# Side-chain changes in an antibody against an NtrC family response regulator

The target was a DNA-binding NtrC family response regulator from Acidobacteriota, possibly a single domain of it: MNDRPEIRVFVVDDEKVIASTLTTILKHSGFAAVAFTNPLDALSAADEKTPDLLISDVVMPELSGIELAIQLKKKAPSCKVLLFSGQAATADLLASARKGGHDFSLLAKPIHPTDLLNAIRELKN

The starting binder was an antibody Fv: VH: EVTLKESGPALVKPTQTLTLTCTFSGFDLIKDKGDIGWIRQPPGKALEWLANIHPNDRKKYNPSLKNRLTISKDTSKNQVVLTMTNMDPVDTATYYCARIMAGGFGVWGQGTMVTVSS VL: DIQMTQSPSSLSASVGDRVTITCLASEDIGEELAWYQQKPGKAPKLLIYAADELRSGVPSRFSGSGSGTDYTLTISSLQPEDFATYYCQQSDNNLGTFGGGTKVEIK

Structure prediction before any mutation:
């Protein structure tokens, strides 16, 4: 029996289909993935059980993926972060986060499953 | 630890307005960014969601009741208030307030029974 | 406006039985679904969020599954304390409709 501890992943994107599809891909690849369309739900779920990995869209209502990642790292410093964006303005937001001491990895949309899995393997943050 | 307690009248006459107050402790609505919602349950019947209020004052209402409902908060008193107009005997129920956590209502008050009768 | 159809409305079971309760959404809810347990005279208790995430402190005999419109709560081996009414709730954007409930009774 190959009963190793699963890597727990929060997938956050306000587009329901994207969050659900990425979560399904991750589950088929052996991750314990959970989808959220509301970043505030992801934060409060982290109070129940912390994730090992956050995968989040950057631009979302209520709370940006960058702000989500910053707050989540306070709760779970070892949690790795991968952000997604299809918007050109993301560079300014990442630069702001870097000035605050946060250097998050970014993957451009559209998200191909192979690129997602490779990006996860290469995370160093 | 988070606690919530509902308060308000036990008896309301038809056509009157019901006002319920949820008083909470161990939780700061602004700092902790937690939503408070209201749910009711007629005796022997299913749960029915009524309204939520977010820390940023965003409000959402059950569409079938939204013309009768108003939700508000007073962060200085740690209170959320629900007002329901034009009460009718079919509105007889136990009324709960609850805190939203992880996409569900994770902490509930004990509930307060409201009877609507002439 | 999303409707949640829960079945069965009641069932009788014995200690040790496997119990399955289903919840059907009127449209795809993207796994934004919660399950609650309620005992007579008590407030509901959140068991499962995000369709299959077990809340801390909930026994591992409870599990959730499903996607799209079809969701299931399973109790793998019913215990005496599990006789209660169970509700599903669509929780998209922290809002939504409860199912009609399933009363689990002693056979």
């Amino acid at each position: 029996m190959n009963d190793r501890p699963e890597i727990r992943v929060f997938v956050v994107d306000d587009e329901k289909v994207i969050a659900s599809t990425l979560t399904t891909i991750l589950k088929h690849s052996g991750f314990a993935a959970v989808a959220f369309t509301n970043p505030l739900d992801a934060l409060s779920a982290a109070d129940e059980k912390t994730p090992d990995l956050l995968i989040s869209d950057v631009v979302m209502p209520e709370l940006s993926g960058i702000e989500l990642a910053i707050q989540l790292k306070k709760k779970a410093p070892s949690c790795k972060v991968l952000l997604f964006s299809g918007q050109a303005a993301t560079a300014d937001l990442l630069a702001s986060a870097r000035k605050g001491g946060h250097d998050f990895s970014l993957l451009a949309k559209p998200i191909h499953p192979t690129d997602l899995l490779n990006a996860i393997r290469e995370l160093k943050n | 630890e988070v606690t919530l307690k509902e308060s308000g009248p036990a008896l309301v006459k038809p056509t009157q307005t019901l006002t319920l107050t949820c008083t909470f402790s161990g939780f700061d609505l602004i700092k902790d960014k937690g939503d408070i919602g209201w749910i009711r349950q007629p005796p022997g019947k299913a749960l029915e969601w009524l309204a939520n209020i977010h820390p940023n004052d965003r409000k959402k209402y059950n569409p079938s009741l939204k013309n009768r409902l108003t939700i508000s908060k007073d962060t200085s008193k740690n209170q959320v208030v629900l007002t329901m107009t034009n009460m009718d005997p079919v509105d007889t129920a136990t009324y709960y307030c609850a805190r939203i956590m992880a996409g569900g209502f994770g902490v509930w008050g004990q509930g307060t029974m409201v009877t609507v009768s002439s | 406006d999303i409707q949640m159809t829960q079945s069965p409305s009641s069932l009788s079971a014995s200690v040790g039985d496997r119990v399955t309760i289903t919840c059907l959404a009127s449209e795809d809810i993207g796994e934004e679904l919660a399950w609650y347990q309620q005992k007579p005279g008590k407030a509901p208790k959140l068991l499962i969020y995000a369709a299959d995430e077990l809340r801390s402190g909930v026994p591992s005999r409870f599990s959730g599954s499903g996607s799209g419109t079809d969701y299931t709560l399973t109790i793998s081996s019913l215990q005496p304390e599990d006789f209660a009414t169970y509700y599903c709730q669509q929780s998209d954007n922290n809002l939504g409709t409860f199912g009609g409930g399933t009363k689990v009774e002693i056979k």

Numbering runs sequentially along each chain and follows no antibody scheme. All structures and outcomes were computed, and none was measured experimentally.

The site was largely polar, built around the target's helical residues Asp41, Ser44, Ala45 and Glu48. In CDR-H3, the backbones of heavy-chain Ala102 and Gly103 hydrogen-bonded to target Ser44 and Asp41, respectively, while heavy-chain Arg58 paired with target Glu62 in a loop. The light chain supplied the other salt bridges: its Asp52, Glu53, Arg55 and Asp92 met target Lys27, Arg8, Glu48 and Lys16, in that order.

Each trial was made from, and compared with, the best design so far, which I call the reference.

## Trial 1: light-chain Arg55Ser

Light-chain Arg55, in CDR-L2, formed a salt bridge with target Glu48. In the prediction, Arg55Ser likely disfavored complex formation, and the starting design remained the reference. The variant could not be placed reliably on the target. Serine is short and uncharged, so loss of the ion pair was the simplest explanation.

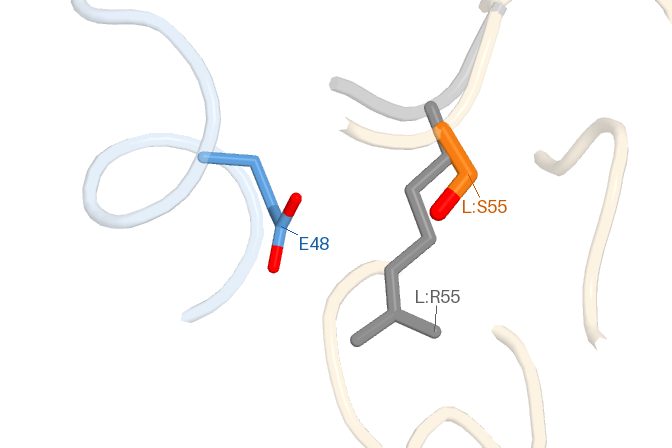
Light-chain Arg55Ser is overlaid on the reference pose near target Glu48, with the old side chain gray, the new one orange and the target residue blue. Here and below, any dashes link polar atoms that lie close in one sampled model; only those that persist from model to model count as bonds in the text.

## Trial 2: light-chain Asp28Gln

Light-chain Asp28, in CDR-L1, hydrogen-bonded through its backbone to target Lys16. Following Asp28Gln, the target was predicted to be bound about as well as by the reference, and the mutation was not kept.

The backbone bond survived, which probably explained the tolerance. Elsewhere, light-chain Ser56 gained a hydrogen bond to target Glu48, and light-chain Asn93 bonded to and rested against target Thr37, without any clear net benefit.

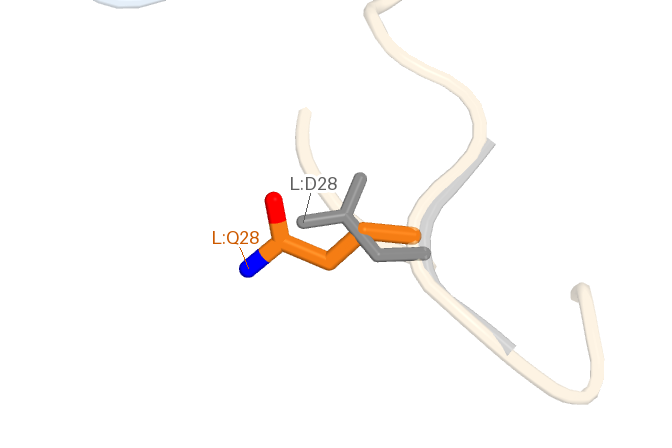
Light-chain Asp28Gln is shown with no target residue near enough to be drawn.

## Trial 3: light-chain Gly30Ser

Light-chain Gly30, also in CDR-L1, only grazed target Lys16. My read on Gly30Ser from the modelling was a probable loss in affinity, so glycine stayed. No dependable bound structure emerged. The spot may have had little room for a side chain, or the loop may have needed backbone angles that suit glycine.

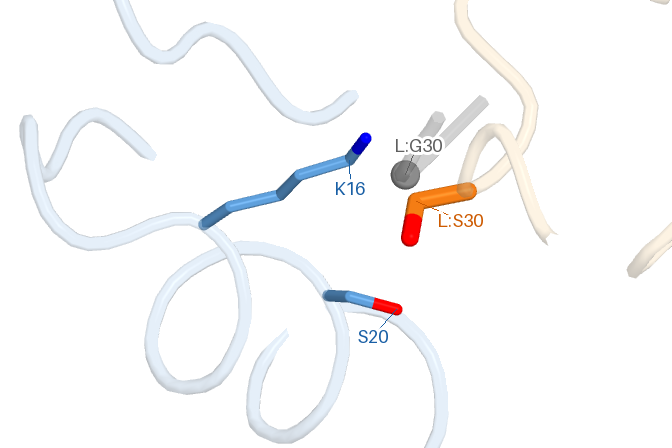
Light-chain Gly30Ser is shown beside target Lys16 and Ser20.

## Trial 4: light-chain Arg55Tyr

This mutation put an aromatic ring in place of light-chain Arg55, the partner of target Glu48. The computed effect of Arg55Tyr on binding was negative, and the reference stood. Its binding geometry was uncertain. Since neither small serine nor bulky tyrosine could stand in for arginine, I inferred that the position needed a positive charge with a long reach.

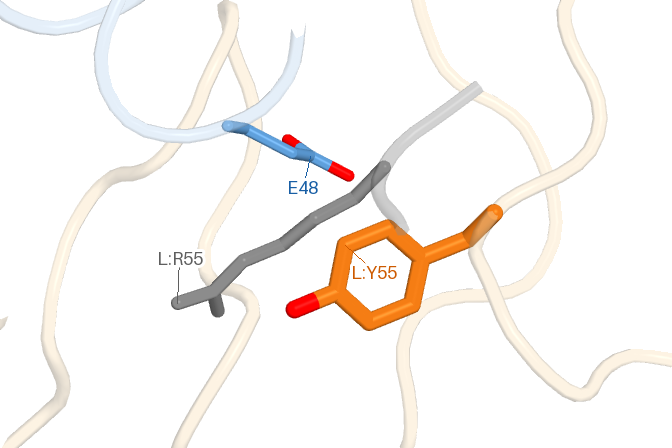
Light-chain Arg55Tyr is shown with target Glu48.

## Trial 5: heavy-chain Met101Ile

Heavy-chain Met101, in CDR-H3, made only glancing contact with target Ser44 and Glu48. Relative to the reference, Met101Ile made the predicted interaction much stronger, and this variant became the new reference.

Ile101 packed against target Glu48. Isoleucine is β-branched and less flexible than methionine, so it may have steadied the loop against the helix. Light-chain Asp92 also traded its salt bridge with target Lys16 for hydrogen bonds to the backbone of target Thr37 and Asn38, coming close to the like-charged target Asp41. Light-chain Glu32 lost its bond to the target Thr37 backbone.

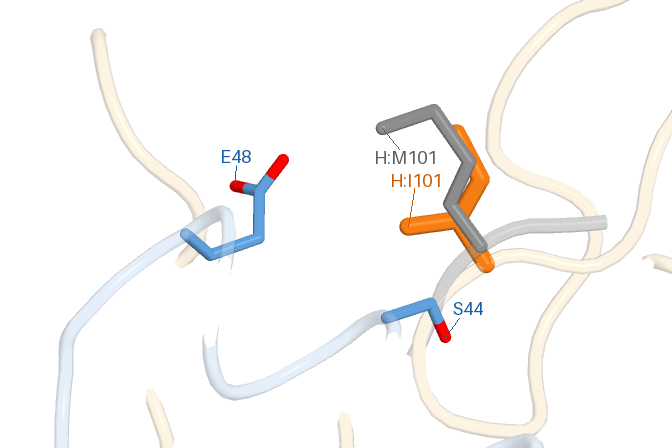
Heavy-chain Met101Ile is shown with target Ser44 and Glu48.

## Trial 6: heavy-chain Gly103Ile

Further along CDR-H3, heavy-chain Gly103 made a backbone hydrogen bond to target Asp41. For modelled binding, Gly103Ile was severely detrimental, and it was dropped. There was no trustworthy complex to inspect, but a backbone bond requires close approach, and a branched side chain plausibly held the loop away.

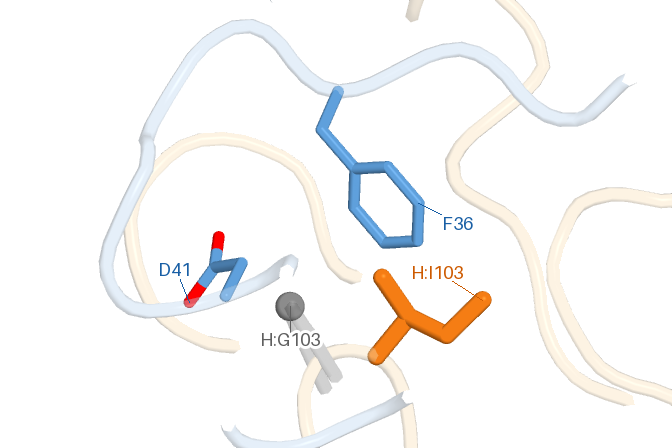
Heavy-chain Gly103Ile is shown near target Phe36 and Asp41.

## Trial 7: light-chain Ala50Phe

Light-chain Ala50, in CDR-L2, lightly brushed target Val34 and Ala35. By the calculation, Ala50Phe likely disfavored complex formation to a large degree, so alanine was retained. The variant had no well-defined position on the target. I suspect the ring did not fit, since slight contact need not mean there is a cavity to fill.

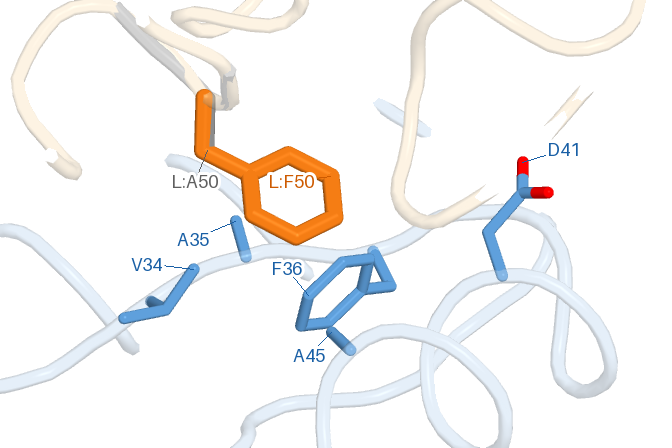
Light-chain Ala50Phe is overlaid on the reference pose with target Val34, Ala35, Phe36, Asp41 and Ala45.

## Trial 8: light-chain Tyr49Phe

Light-chain Tyr49, a framework residue, lay against target Ala45. Following Tyr49Phe, the target was expected to be bound far worse than by the reference, which was kept.

The bound arrangement was unresolved, and the earlier packing contact did not explain so large a penalty for removing a hydroxyl. That group may have supported neighboring loops or suited the polar surroundings.

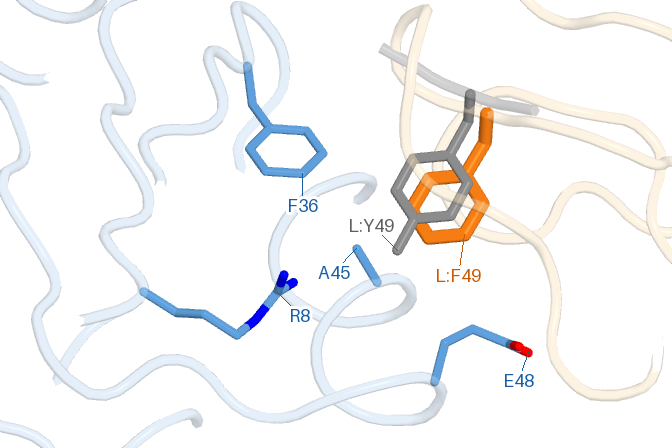
Light-chain Tyr49Phe is shown among target Arg8, Phe36, Ala45 and Glu48.

## Trial 9: light-chain Gly30Arg

In the current reference, light-chain Gly30 just reached target Lys16 and Ser20. I read the prediction for Gly30Arg as probably a large loss in affinity, and it was not carried forward. No convincing binding mode was found. Because neutral serine had also done worse, crowding or backbone strain seemed the common cause, perhaps compounded here by repulsion from target Lys16.

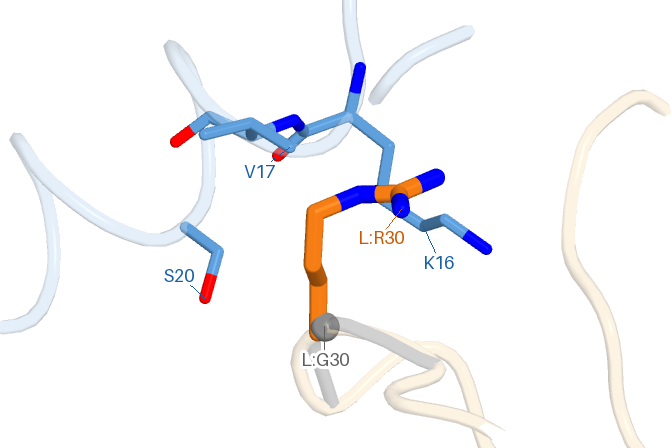
Light-chain Gly30Arg is overlaid on the reference pose near target Lys16, Val17 and Ser20.

## Trial 10: light-chain Glu53Arg

Light-chain Glu53, in CDR-L2, formed a salt bridge with target Arg8 and leaned on target Val34, both strand residues. The predicted effect of Glu53Arg on binding was strongly negative, leaving the reference unchanged. New contacts could not be assigned, but the charge reversal presumably turned attraction to target Arg8 into repulsion.

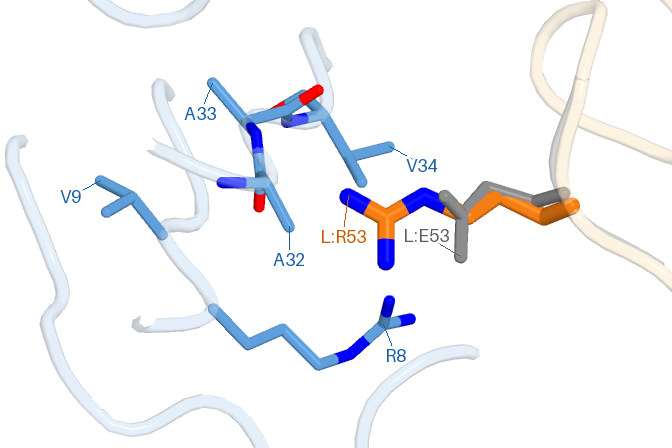
Light-chain Glu53Arg is overlaid on the reference pose with target Arg8, Val9, Ala32, Ala33 and Val34.

## Trial 11: light-chain Glu53Gln

Glutamine kept roughly the shape that light-chain Glu53 presented to target Arg8 and Val34, but removed the charge. Relative to the reference, Glu53Gln made the computed interaction far weaker, so glutamate stayed. This complex, too, could not be modelled with confidence. Together, the two substitutions suggested that the negative charge itself mattered, and that merely avoiding repulsion was not enough.

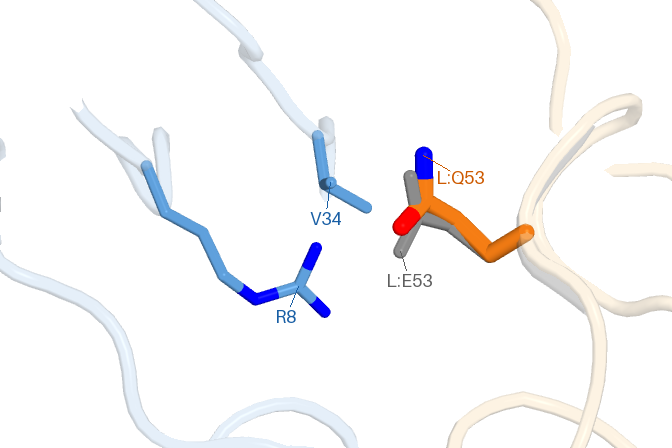
Light-chain Glu53Gln is overlaid on the reference pose beside target Arg8 and Val34.

## Trial 12: heavy-chain Asp35Arg

Heavy-chain Asp35, in CDR-H1, had no consistent contact with the target. For predicted binding, Asp35Arg was beneficial, and it joined heavy-chain Met101Ile in the reference.

Arg35 formed a salt bridge with target Asp41, hydrogen-bonded to target Ser44 and the Leu40 backbone, and lay along target Leu40 and Asp41. A long cation probably suited this acidic helix better than a short anion did. Heavy-chain Pro55 also came to rest on target Leu40, while light-chain Asp92 lost its packing against target Asp41 and its bonds to the target backbone at Thr37 and Asn38.

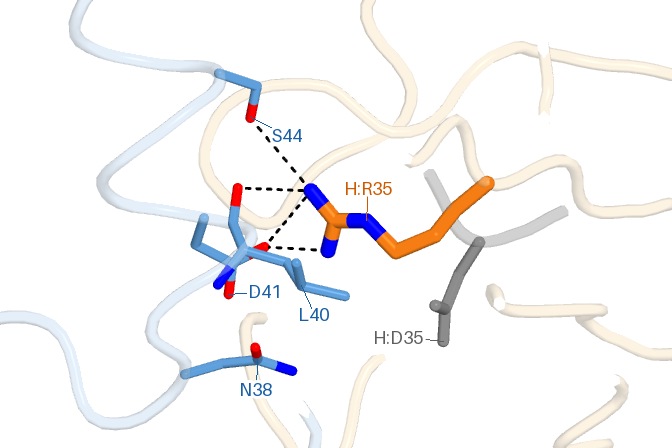
Heavy-chain Asp35Arg is shown with target Asn38, Leu40, Asp41 and Ser44.

## Trial 13: heavy-chain Pro55Tyr

Heavy-chain Pro55, in CDR-H2, now sat against target Leu40. In the model, Pro55Tyr likely left complex formation about unchanged, and proline was retained. Tyrosine touched the same leucine, so the larger ring apparently only replaced the nonpolar contact that proline had provided.

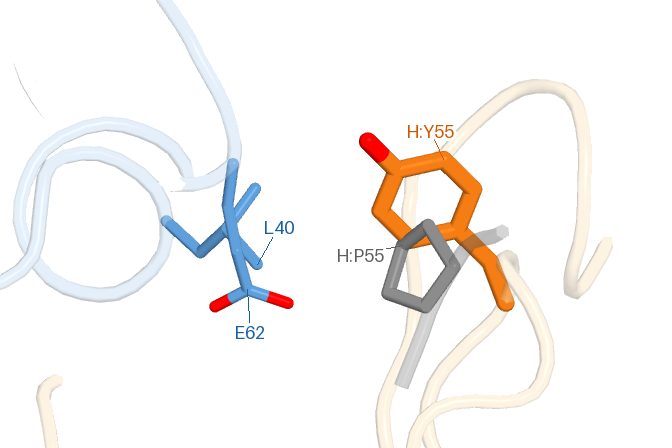
Heavy-chain Pro55Tyr is shown near target Leu40 and Glu62.

## Trial 14: light-chain Glu53Arg in the heavy-chain Arg35 background

Light-chain Glu53 still paired with target Arg8 and touched target Val34. Following Glu53Arg, the target was predicted to be bound far worse than by the reference, and the mutation was discarded. Once more there was no reliable placement. The added heavy-chain contacts apparently could not offset a charge mismatch elsewhere in the site.

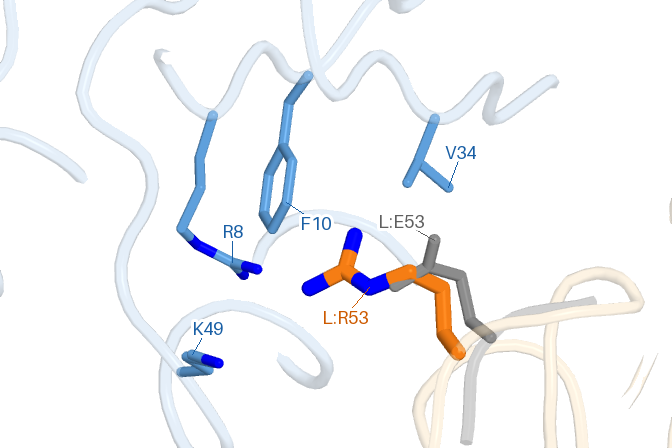
Light-chain Glu53Arg is shown with target Arg8, Phe10, Val34 and Lys49.

## Trial 15: heavy-chain Lys60Tyr

Heavy-chain Lys60, in CDR-H2, made no lasting contact with the target. My read on Lys60Tyr was a probable gain in predicted affinity, and the variant became the reference.

Tyr60 hydrogen-bonded to target Glu62. A rigid ring may have positioned a donor more effectively than flexible lysine, despite the lost positive charge. Heavy-chain Lys33 also gained packing against target Leu43, and light-chain Asn94 a hydrogen bond to target Asn38, so some of the benefit may have been indirect.

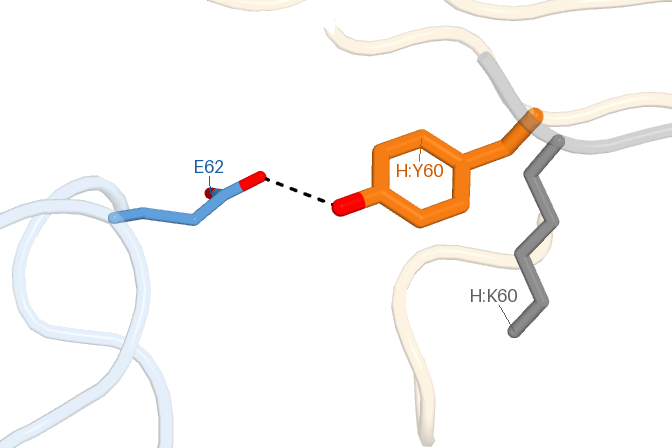
Heavy-chain Lys60Tyr is shown with target Glu62.

## Trial 16: heavy-chain Pro55Tyr in the heavy-chain Tyr60 background

Heavy-chain Pro55 still rested on target Leu40. The computed effect of Pro55Tyr on binding was roughly neutral, so the reference was kept.

Tyr55 preserved the leucine contact and added a hydrogen bond to the target Glu62 backbone. Heavy-chain Asn56 also bonded to that glutamate, light-chain Tyr49 met target Glu48, and heavy-chain Lys33 exchanged packing on target Leu40 for target Gln71. The contacts did not explain why these additions brought no clear gain.

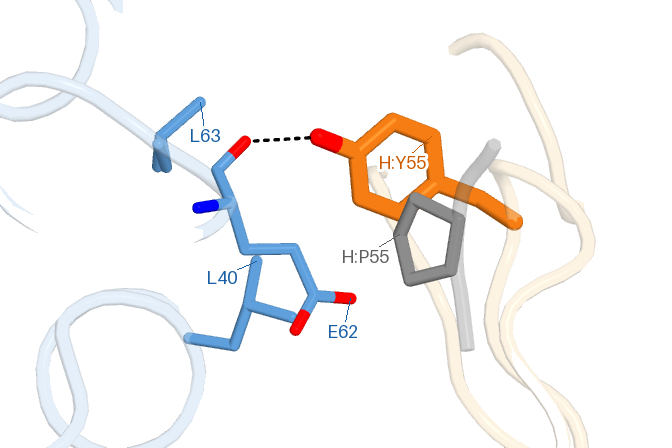
Heavy-chain Pro55Tyr is shown beside target Leu40, Glu62 and Leu63.

## The design with heavy-chain Asp35Arg, Lys60Tyr and Met101Ile

The best design overall came from trial 15: VH: EVTLKESGPALVKPTQTLTLTCTFSGFDLIKDKGRIGWIRQPPGKALEWLANIHPNDRKYYNPSLKNRLTISKDTSKNQVVLTMTNMDPVDTATYYCARIIAGGFGVWGQGTMVTVSS VL: DIQMTQSPSSLSASVGDRVTITCLASEDIGEELAWYQQKPGKAPKLLIYAADELRSGVPSRFSGSGSGTDYTLTISSLQPEDFATYYCQQSDNNLGTFGGGTKVEIK

With these three heavy-chain mutations and an unchanged light chain, it was predicted to bind far better than the starting design, and its interface was modelled with confidence.

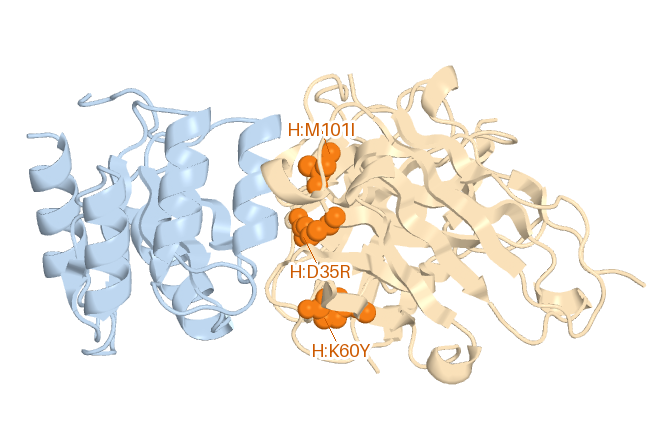
The whole final complex is shown with the target pale blue, the binder pale orange and the side chains that differ from the start as orange spheres.

## What this target wants from a binder

Along the target's acidic helix, the predictions favored long, positive side chains: heavy-chain Arg35 for target Asp41, and light-chain Arg55 for target Glu48. They also favored a compact CDR-H3, with heavy-chain Ile101 packing against target Ser44 and Glu48 and heavy-chain Gly103 allowing close backbone approach. Target Glu62 suited hydrogen-bond donors, with heavy-chain Tyr60 alongside His54 and Arg58, while target Arg8 called for an acid at light-chain position 53.

The final model also paired heavy-chain Arg99 with target Asp47, and light-chain Asp52 and Asp92 with target Lys27 and Lys16, although no trial tested those positions.

The predictions argued against removing the charge at light-chain positions 53 and 55, enlarging light-chain Gly30, light-chain Ala50 or heavy-chain Gly103, and taking the hydroxyl from light-chain Tyr49. Glutamine at light-chain position 28 and tyrosine at heavy-chain position 55 made little difference. Overall, they favored preserving the light chain's charge pairs and small residues while giving loosely engaged heavy-chain positions side chains suited to the target's acidic helix and Glu62 loop.